Nanobody variants against an ANTAR domain-containing protein

A tryptophan sits on a helix of our target, an ANTAR domain-containing protein, in a site that mixes nonpolar and charged side chains. The binder is a nanobody, with binding loops CDR1, CDR2 and CDR3. Every structure here, and every verdict on binding, is computed rather than measured.

Target sequence: MCDSQDTRTEEPAQVPREQLVRLEEEVDHLKQAVTSHATVDQAIGVILAVGQLTPAHGWDVLKEVSQNTNIKLRHIAELIVTWGRTGDLPSEVRSQLESSIDRRSGPSAEDGAAS

Starting binder: EVQLVESGGGVVQPGGSLRLSCAASGFRMYTYKTYWYRQAAGIERELIASISPLGVTEYVDSVKGRFTISRDNSENTMYLQMNSLRAEDTGLYYCAKPDPINSLNFGPGEPRPLVWGQGTLVTVSS

Modelled complex:
Amino acid sequence: MCDSQDTRTEEPAQVPREQLVRLEEEVDHLKQAVTSHATVDQAIGVILAVGQLTPAHGWDVLKEVSQNTNIKLRHIAELIVTWGRTGDLPSEVRSQLESSIDRRSGPSAEDGAAS
Amino acid sequence: EVQLVESGGGVVQPGGSLRLSCAASGFRMYTYKTYWYRQAAGIERELIASISPLGVTEYVDSVKGRFTISRDNSENTMYLQMNSLRAEDTGLYYCAKPDPINSLNFGPGEPRPLVWGQGTLVTVSS
Repeated sequence: MCDSQDTRTEEPAQVPREQLVRLEEEVDHLKQAVTSHATVDQAIGVILAVGQLTPAHGWDVLKEVSQNTNIKLRHIAELIVTWGRTGDLPSEVRSQLESSIDRRSGPSAEDGAAS
Repeated sequence: EVQLVESGGGVVQPGGSLRLSCAASGFRMYTYKTYWYRQAAGIERELIASISPLGVTEYVDSVKGRFTISRDNSENTMYLQMNSLRAEDTGLYYCAKPDPINSLNFGPGEPRPLVWGQGTLVTVSS
């Protein structure tokens, strides 16, 4: 005996189509905003894992690479997330990332005081 | 200048083990996905393992469970631990890295040439 308890989702008849389209567009906007923040956090995580850095230093690396390349932070973050798995990265971004990580991952003086 | 130098090859009996090294100079190895290839006589080079900047590893089926790729970032060196060696593992082993991607037009799908080391010979005598 087959149980016929499967349920099917149908479009609600109470919501006008124009309002549904607007809601769907608003949901897409919110999803993109959430994804953008998550991508920056993911990029920091990639930098921490690769460079064995603290979260504060990982954020500093991400900002520094963005500033030194004049590429928007979100786009740098997207590149870094992809780079973590693939190794693909534009050469000037790679150079800045490498320099920034290496400055922070070595046994260099934590104080940085000029004497 | 960019260089990759393989070492650790030798002659080993079937079932034996070897550890290969790939020392890099002129770049930081951890910023690339890097590869081990091998080449048996008369055959094209075959990709056998890769490691990503995050340390994600991939292997071809013929070496899964027998070979382990790893990297030591402080030594700027990649390794291939080869266990349970078989006669068909005989060949020249190369490490490789891709060239950097041009920043002006970073796009998907463009194949990039690889930079190779000189190779190290592994002989598994049957």

Numbering is sequential along each chain, not by an antibody scheme. Each trial mutates the parent sequence, the best binder so far.

Problem: Ser52 in CDR2 hydrogen-bonds to the target's Gly84 backbone and rests against Arg85. What does p.Ser52Asn do to complex formation?

Solution: Complex formation is predicted to be favoured, and the mutation is kept. Asn52 preserves those contacts and also bonds to the Arg85 backbone, so its longer reach may help.

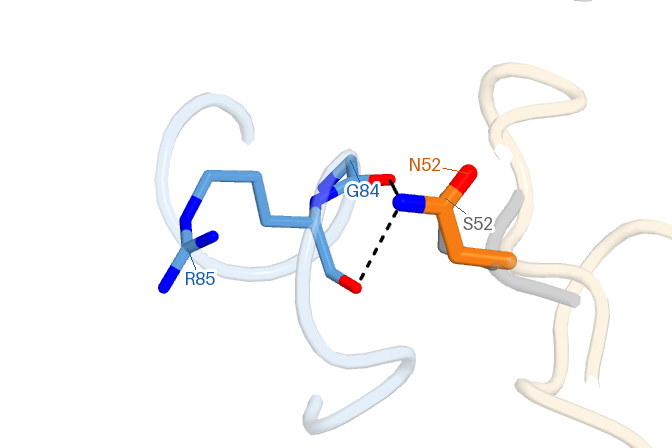
The mutation p.Ser52Asn, with the old side chain gray, the new one orange, and target Gly84 and Arg85 blue. Each close-up shows one of several predicted models, with close polar atoms joined by dashes; some don't hold up in repeat predictions, and the text doesn't count them.

Problem: Arg28 in CDR1 contacts target Glu98 and forms a salt bridge with Asp102. Does p.Arg28His help or harm binding?

Solution: It harms predicted binding greatly and is dropped. His28 still touches both residues, with a hydrogen bond replacing the bridge. Binder Tyr30, Leu54 and Ile101 also lose contacts, suggesting a disturbance that spreads across the loops.

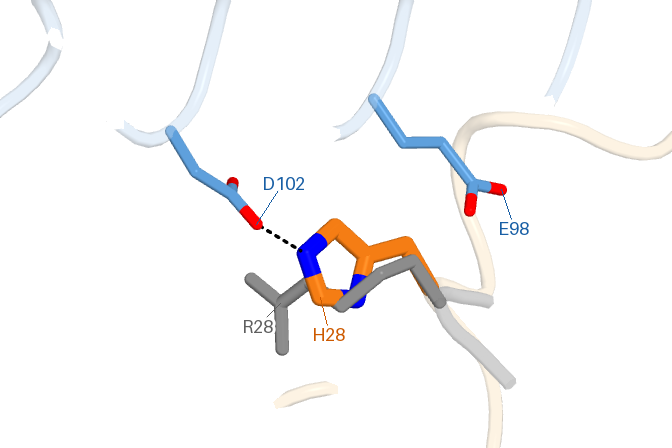
The mutation p.Arg28His beside target Glu98 and Asp102.

Problem: Gly107 in CDR3 has no lasting contact with the target. Would p.Gly107Thr be a step backward?

Solution: No, it is a predicted step forward, and we keep it. Thr107 makes no lasting contact either. Binder Arg112 leaves the like-charged target Arg94 but loses its salt bridge to Asp88, while binder Ser103 loses a hydrogen bond to Glu92. These contacts do not clearly explain the gain.

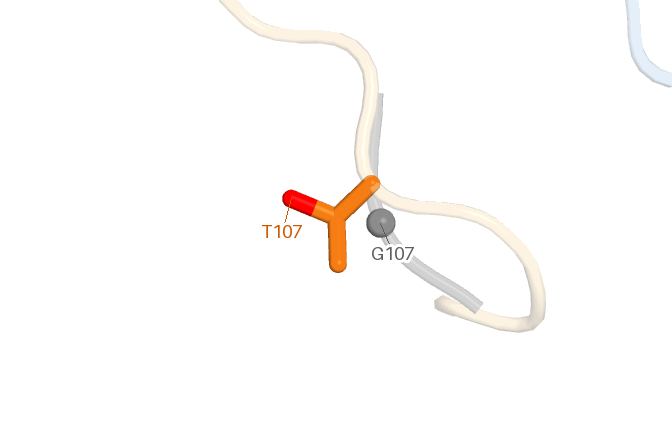
The mutation p.Gly107Thr, with no target residue near enough to draw.

Problem: Lys33 in CDR1 leans on target Thr86, and Asn52 bonds to the Gly84 and Arg85 backbone. With p.Lys33Arg and p.Asn52Thr, which way does binding move?

Solution: Probably nowhere; the prediction stays flat, and the parent sequence stands. Arg33 only grazes Thr86 and Gly87, while Thr52 keeps the Gly84 bond and loses the Arg85 bond. Either both changes matter little, or they offset each other.

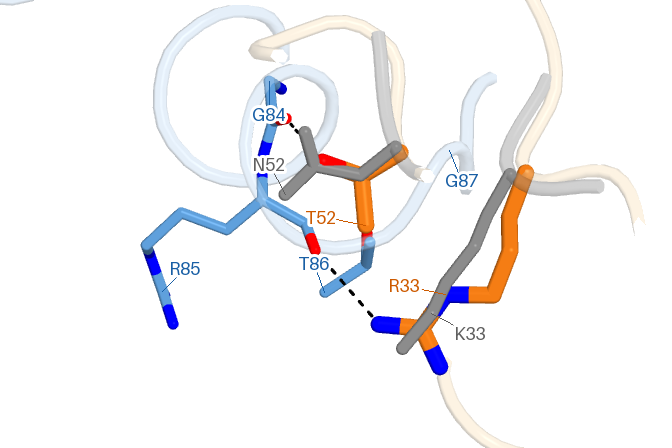
The mutations p.Lys33Arg and p.Asn52Thr beside target Gly84 through Gly87.

Problem: Tyr30 in CDR1 lies against target Val50 and Ile101 and hydrogen-bonds to Asp102. Would the binder hold more firmly with p.Tyr30Arg?

Solution: No, less firmly in the model, so tyrosine stays. Arg30 gains a salt bridge to Asp102 but gives up the ring's packing, and binder Leu54 leaves Val50. Charge pairing apparently cannot replace that nonpolar contact.

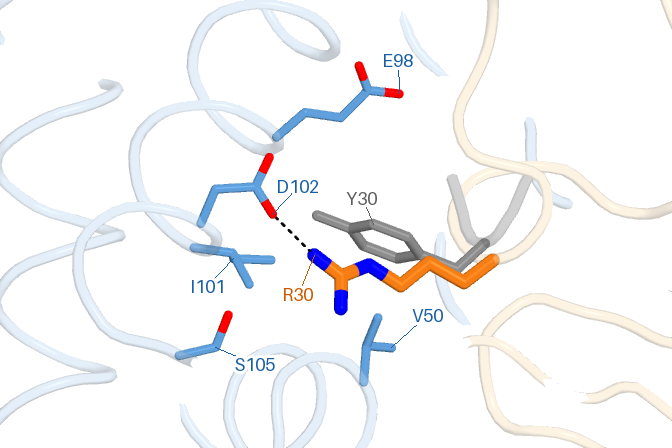
The mutation p.Tyr30Arg near target Val50, Ile101 and Asp102.

Problem: Tyr32 in CDR1 rests against target Arg94. How does p.Tyr32Val affect complex formation?

Solution: Complex formation is predicted to be disfavoured. Val32 merely brushes Gly87 and Arg94, and despite gains elsewhere, binder Thr31 and Asn52 lose contacts. Valine is probably too short to stand in for the ring.

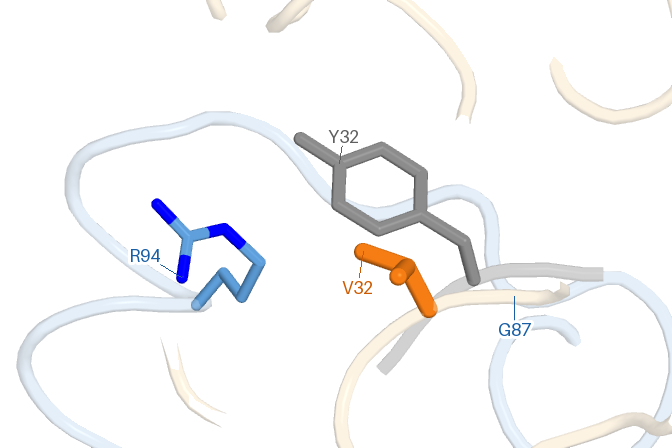
The mutation p.Tyr32Val beside target Gly87 and Arg94.

Problem: Tyr32 therefore remains against target Arg94. Is p.Tyr32Trp a help or a harm?

Solution: It is a large predicted harm and is discarded. No reliable bound arrangement emerges, so we have no contacts to read. The bulkier ring may not fit.

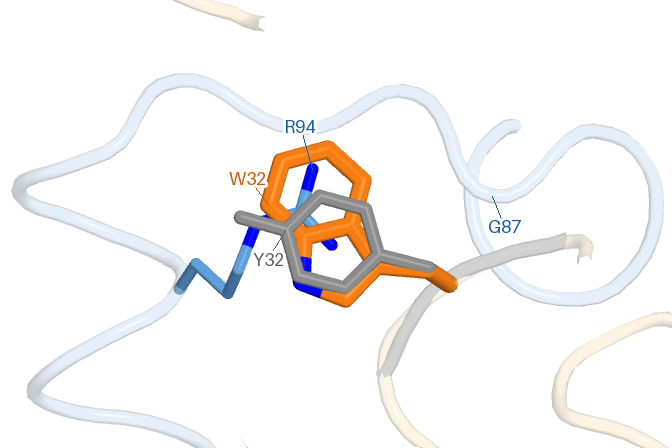
The p.Tyr32Trp variant laid onto the parent's pose, beside target Gly87 and Arg94.

Problem: In CDR3, Ser103 grazes target Pro90, while Phe106 covers Leu79, Asp88, Leu89 and Pro90. Would p.Ser103Asn with p.Phe106Arg set the binder back?

Solution: No, the prediction is more like standing still, and neither is kept. Neither new residue holds a target contact, and binder Ile101 loses its bonding to Ser91. The contacts do not explain why this costs so little.

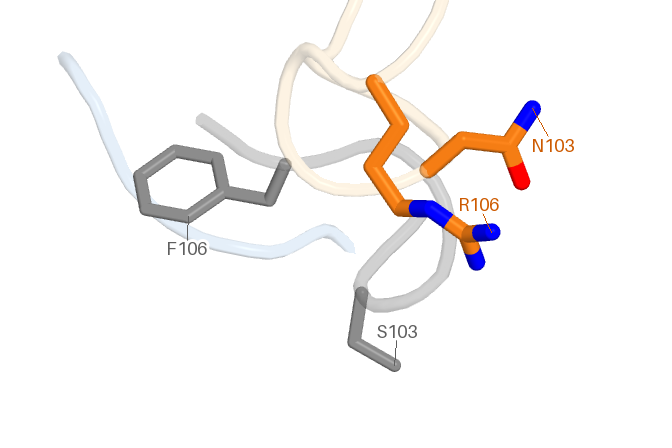
The mutations p.Ser103Asn and p.Phe106Arg, with the old binder laid onto the new pose and no target residue within drawing range.

Problem: Asn52 still bonds to the backbone of target Gly84 and Arg85. If the parent sequence acquires p.Asn52Asp, where does binding go?

Solution: Sharply downward, by prediction, so asparagine stays. The complex cannot be modelled with confidence. Aspartate has a similar shape but is charged and lacks the amide's hydrogen-bond donor, which this stretch of backbone may need.

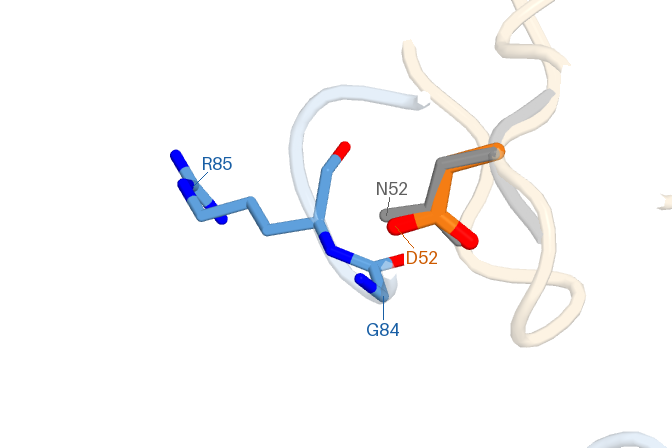
The p.Asn52Asp variant laid onto the parent's pose, beside target Gly84 and Arg85.

Problem: Arg28 touches target Glu98 and pairs with Asp102, while Lys33 meets Thr86. Would p.Arg28Thr with p.Lys33Arg tighten the hold?

Solution: No, the computed hold is far weaker, and the pair is dropped. Thr28 touches only Glu98, and Arg33 bonds to the Arg85 backbone. Binder Thr31 gains hydrogen bonds, but Tyr30 loses Asp102. We cannot assign the decline to either mutation alone.

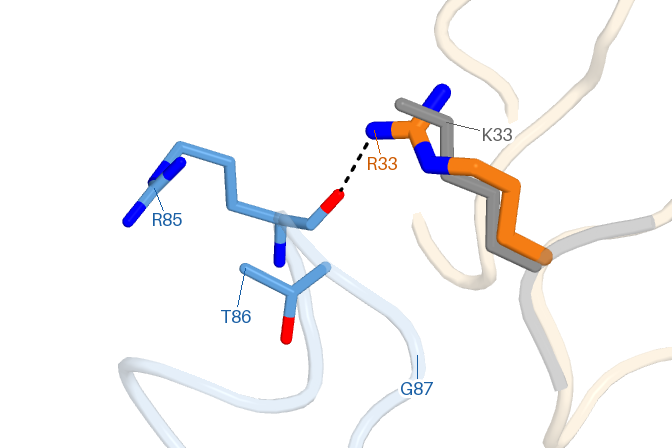
The mutation p.Lys33Arg beside target Arg85, Thr86 and Gly87.

Problem: The binder's Ile101, in CDR3, bonds through its backbone to target Ser91, and Arg28 still meets Glu98 and Asp102. What do p.Arg28Thr and p.Ile101Pro together do to complex formation?

Solution: It is predicted to be favoured, and both are carried forward. Pro101 nestles against target Asp88, Leu89 and Pro90. Thr28 hydrogen-bonds to Glu98, and binder Thr31 to Arg94 and Glu98, although Tyr30 loses target Ile101 and Asp102. Proline may brace CDR3 against the target loop, but neither mutation is tested alone.

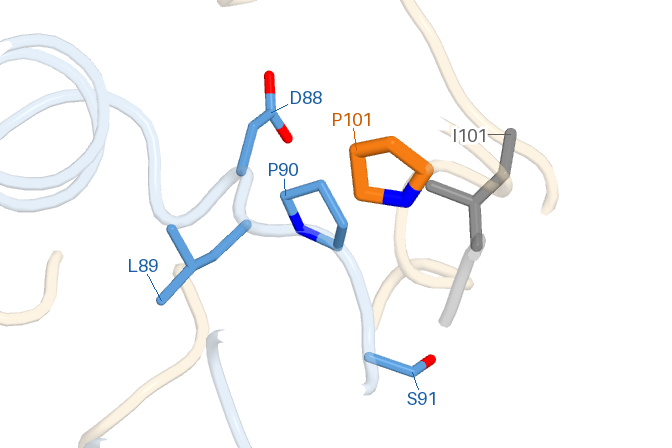
The mutation p.Ile101Pro beside target Asp88 through Ser91.

Problem: Asn52 holds the target's Gly84 and Arg85 backbone, and Phe106 covers Leu79, Asp88 and Pro90. Do p.Asn52His and p.Phe106Arg help or harm?

Solution: They harm predicted binding severely and are set aside. His52 loses the Gly84 bond, Arg106 finds no steady partner, and binder Pro101 loses Asp88 and Leu89. Since p.Phe106Arg is tolerated in the earlier pair, histidine or the changed parent sequence may account for the difference.

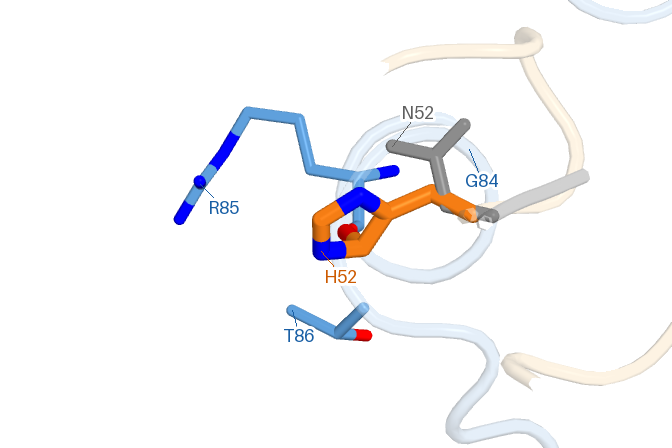
The mutation p.Asn52His beside target Gly84, Arg85 and Thr86.

Problem: Tyr32 now hydrogen-bonds to target Arg94 as well as lying against it, and Phe106 retains Leu79, Asp88 and Pro90. Is p.Tyr32Asp with p.Phe106His a step backward?

Solution: Yes, predicted binding worsens greatly, and neither is kept. Asp32 forms a salt bridge with Arg94, while His106 only skims Asp88. Lost packing at either position, or both, probably outweighs the new bridge.

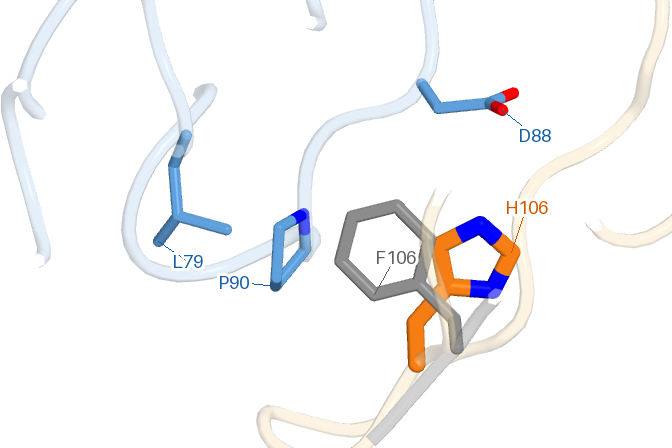
The mutation p.Phe106His beside target Leu79, Asp88 and Pro90.

Problem: Thr31 in CDR1 engages target Trp83, Arg94 and Glu98, while Gly109 in CDR3 makes a backbone hydrogen bond to Asp88. Which way do p.Thr31Tyr and p.Gly109Tyr move binding?

Solution: Downward, according to the prediction, so the parent sequence stands. Tyr31 adds target Val50, Ile101 and Asp102, and Tyr109 adds Thr86. However, threonine's side-chain bonds to Arg94 and Glu98 vanish, as does binder Tyr32's bond to Arg94. Those bonds may be worth more than the added surface.

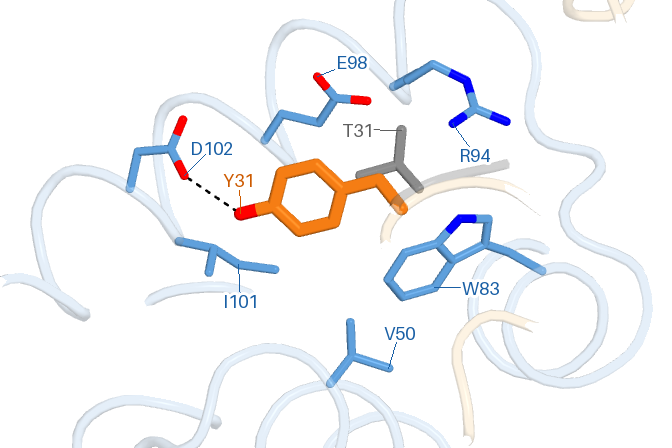
The mutation p.Thr31Tyr near target Val50, Trp83, Arg94 and Glu98.

Problem: Pro53 in CDR2 sits against target Trp83, Gly84 and Gly87. Would p.Pro53Val give a firmer grip?

Solution: No, the modelled grip is looser, and proline stays. Val53 retains Trp83 and Gly84 but loses Gly87, and binder Thr31, Lys33 and Asn52 also shed contacts. Proline's rigid ring plausibly keeps these neighbours aligned.

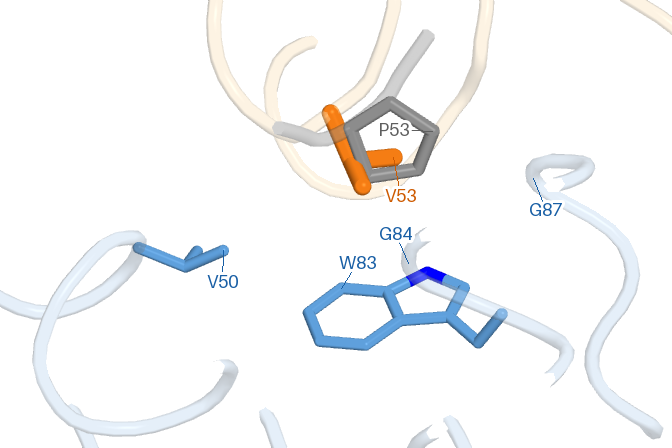
The mutation p.Pro53Val beside target Val50, Trp83, Gly84 and Gly87.

The best design of the series carries p.Arg28Thr, p.Ser52Asn, p.Ile101Pro and p.Gly107Thr, and is predicted to bind far better than the starting binder.

Final sequence: EVQLVESGGGVVQPGGSLRLSCAASGFTMYTYKTYWYRQAAGIERELIASINPLGVTEYVDSVKGRFTISRDNSENTMYLQMNSLRAEDTGLYYCAKPDPPNSLNFTPGEPRPLVWGQGTLVTVSS

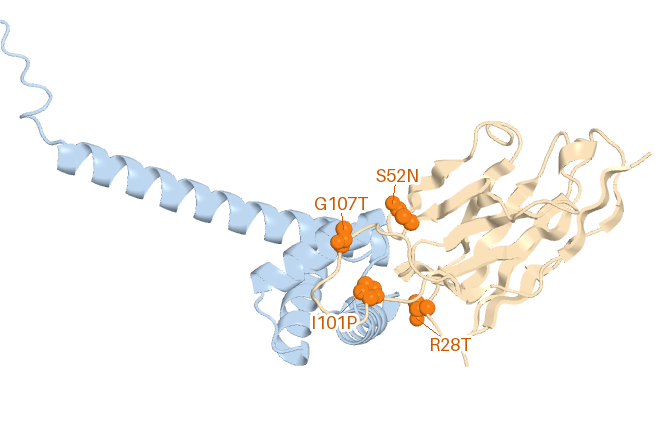
The final complex, with the target pale blue, the binder pale orange, and side chains that differ from the start as orange spheres.

What, then, does this target want? In CDR1, the predictions favour tyrosine at 30 against target Val50, tyrosine at 32 against Arg94, and a small, hydrogen-bonding threonine at 31 beside Trp83, Arg94 and Glu98. In CDR2, they favour a compact, neutral hydrogen-bond donor at 52 for the Gly84 and Arg85 backbone, followed by proline against Trp83. Binder Leu54, never varied, covers Val46 and Val50.

Threonine at 28 and proline at 101 are favoured as a pair, and threonine at 107 helps in the model without a steady contact. Binder Phe106 covers target Leu79 and Pro90, although the evidence that it is needed is mixed. The predictions discourage histidine at 28, arginine at 30, valine or tryptophan at 32, aspartate at 52 and valine at 53, and they do not reward trading tyrosine packing for a salt bridge.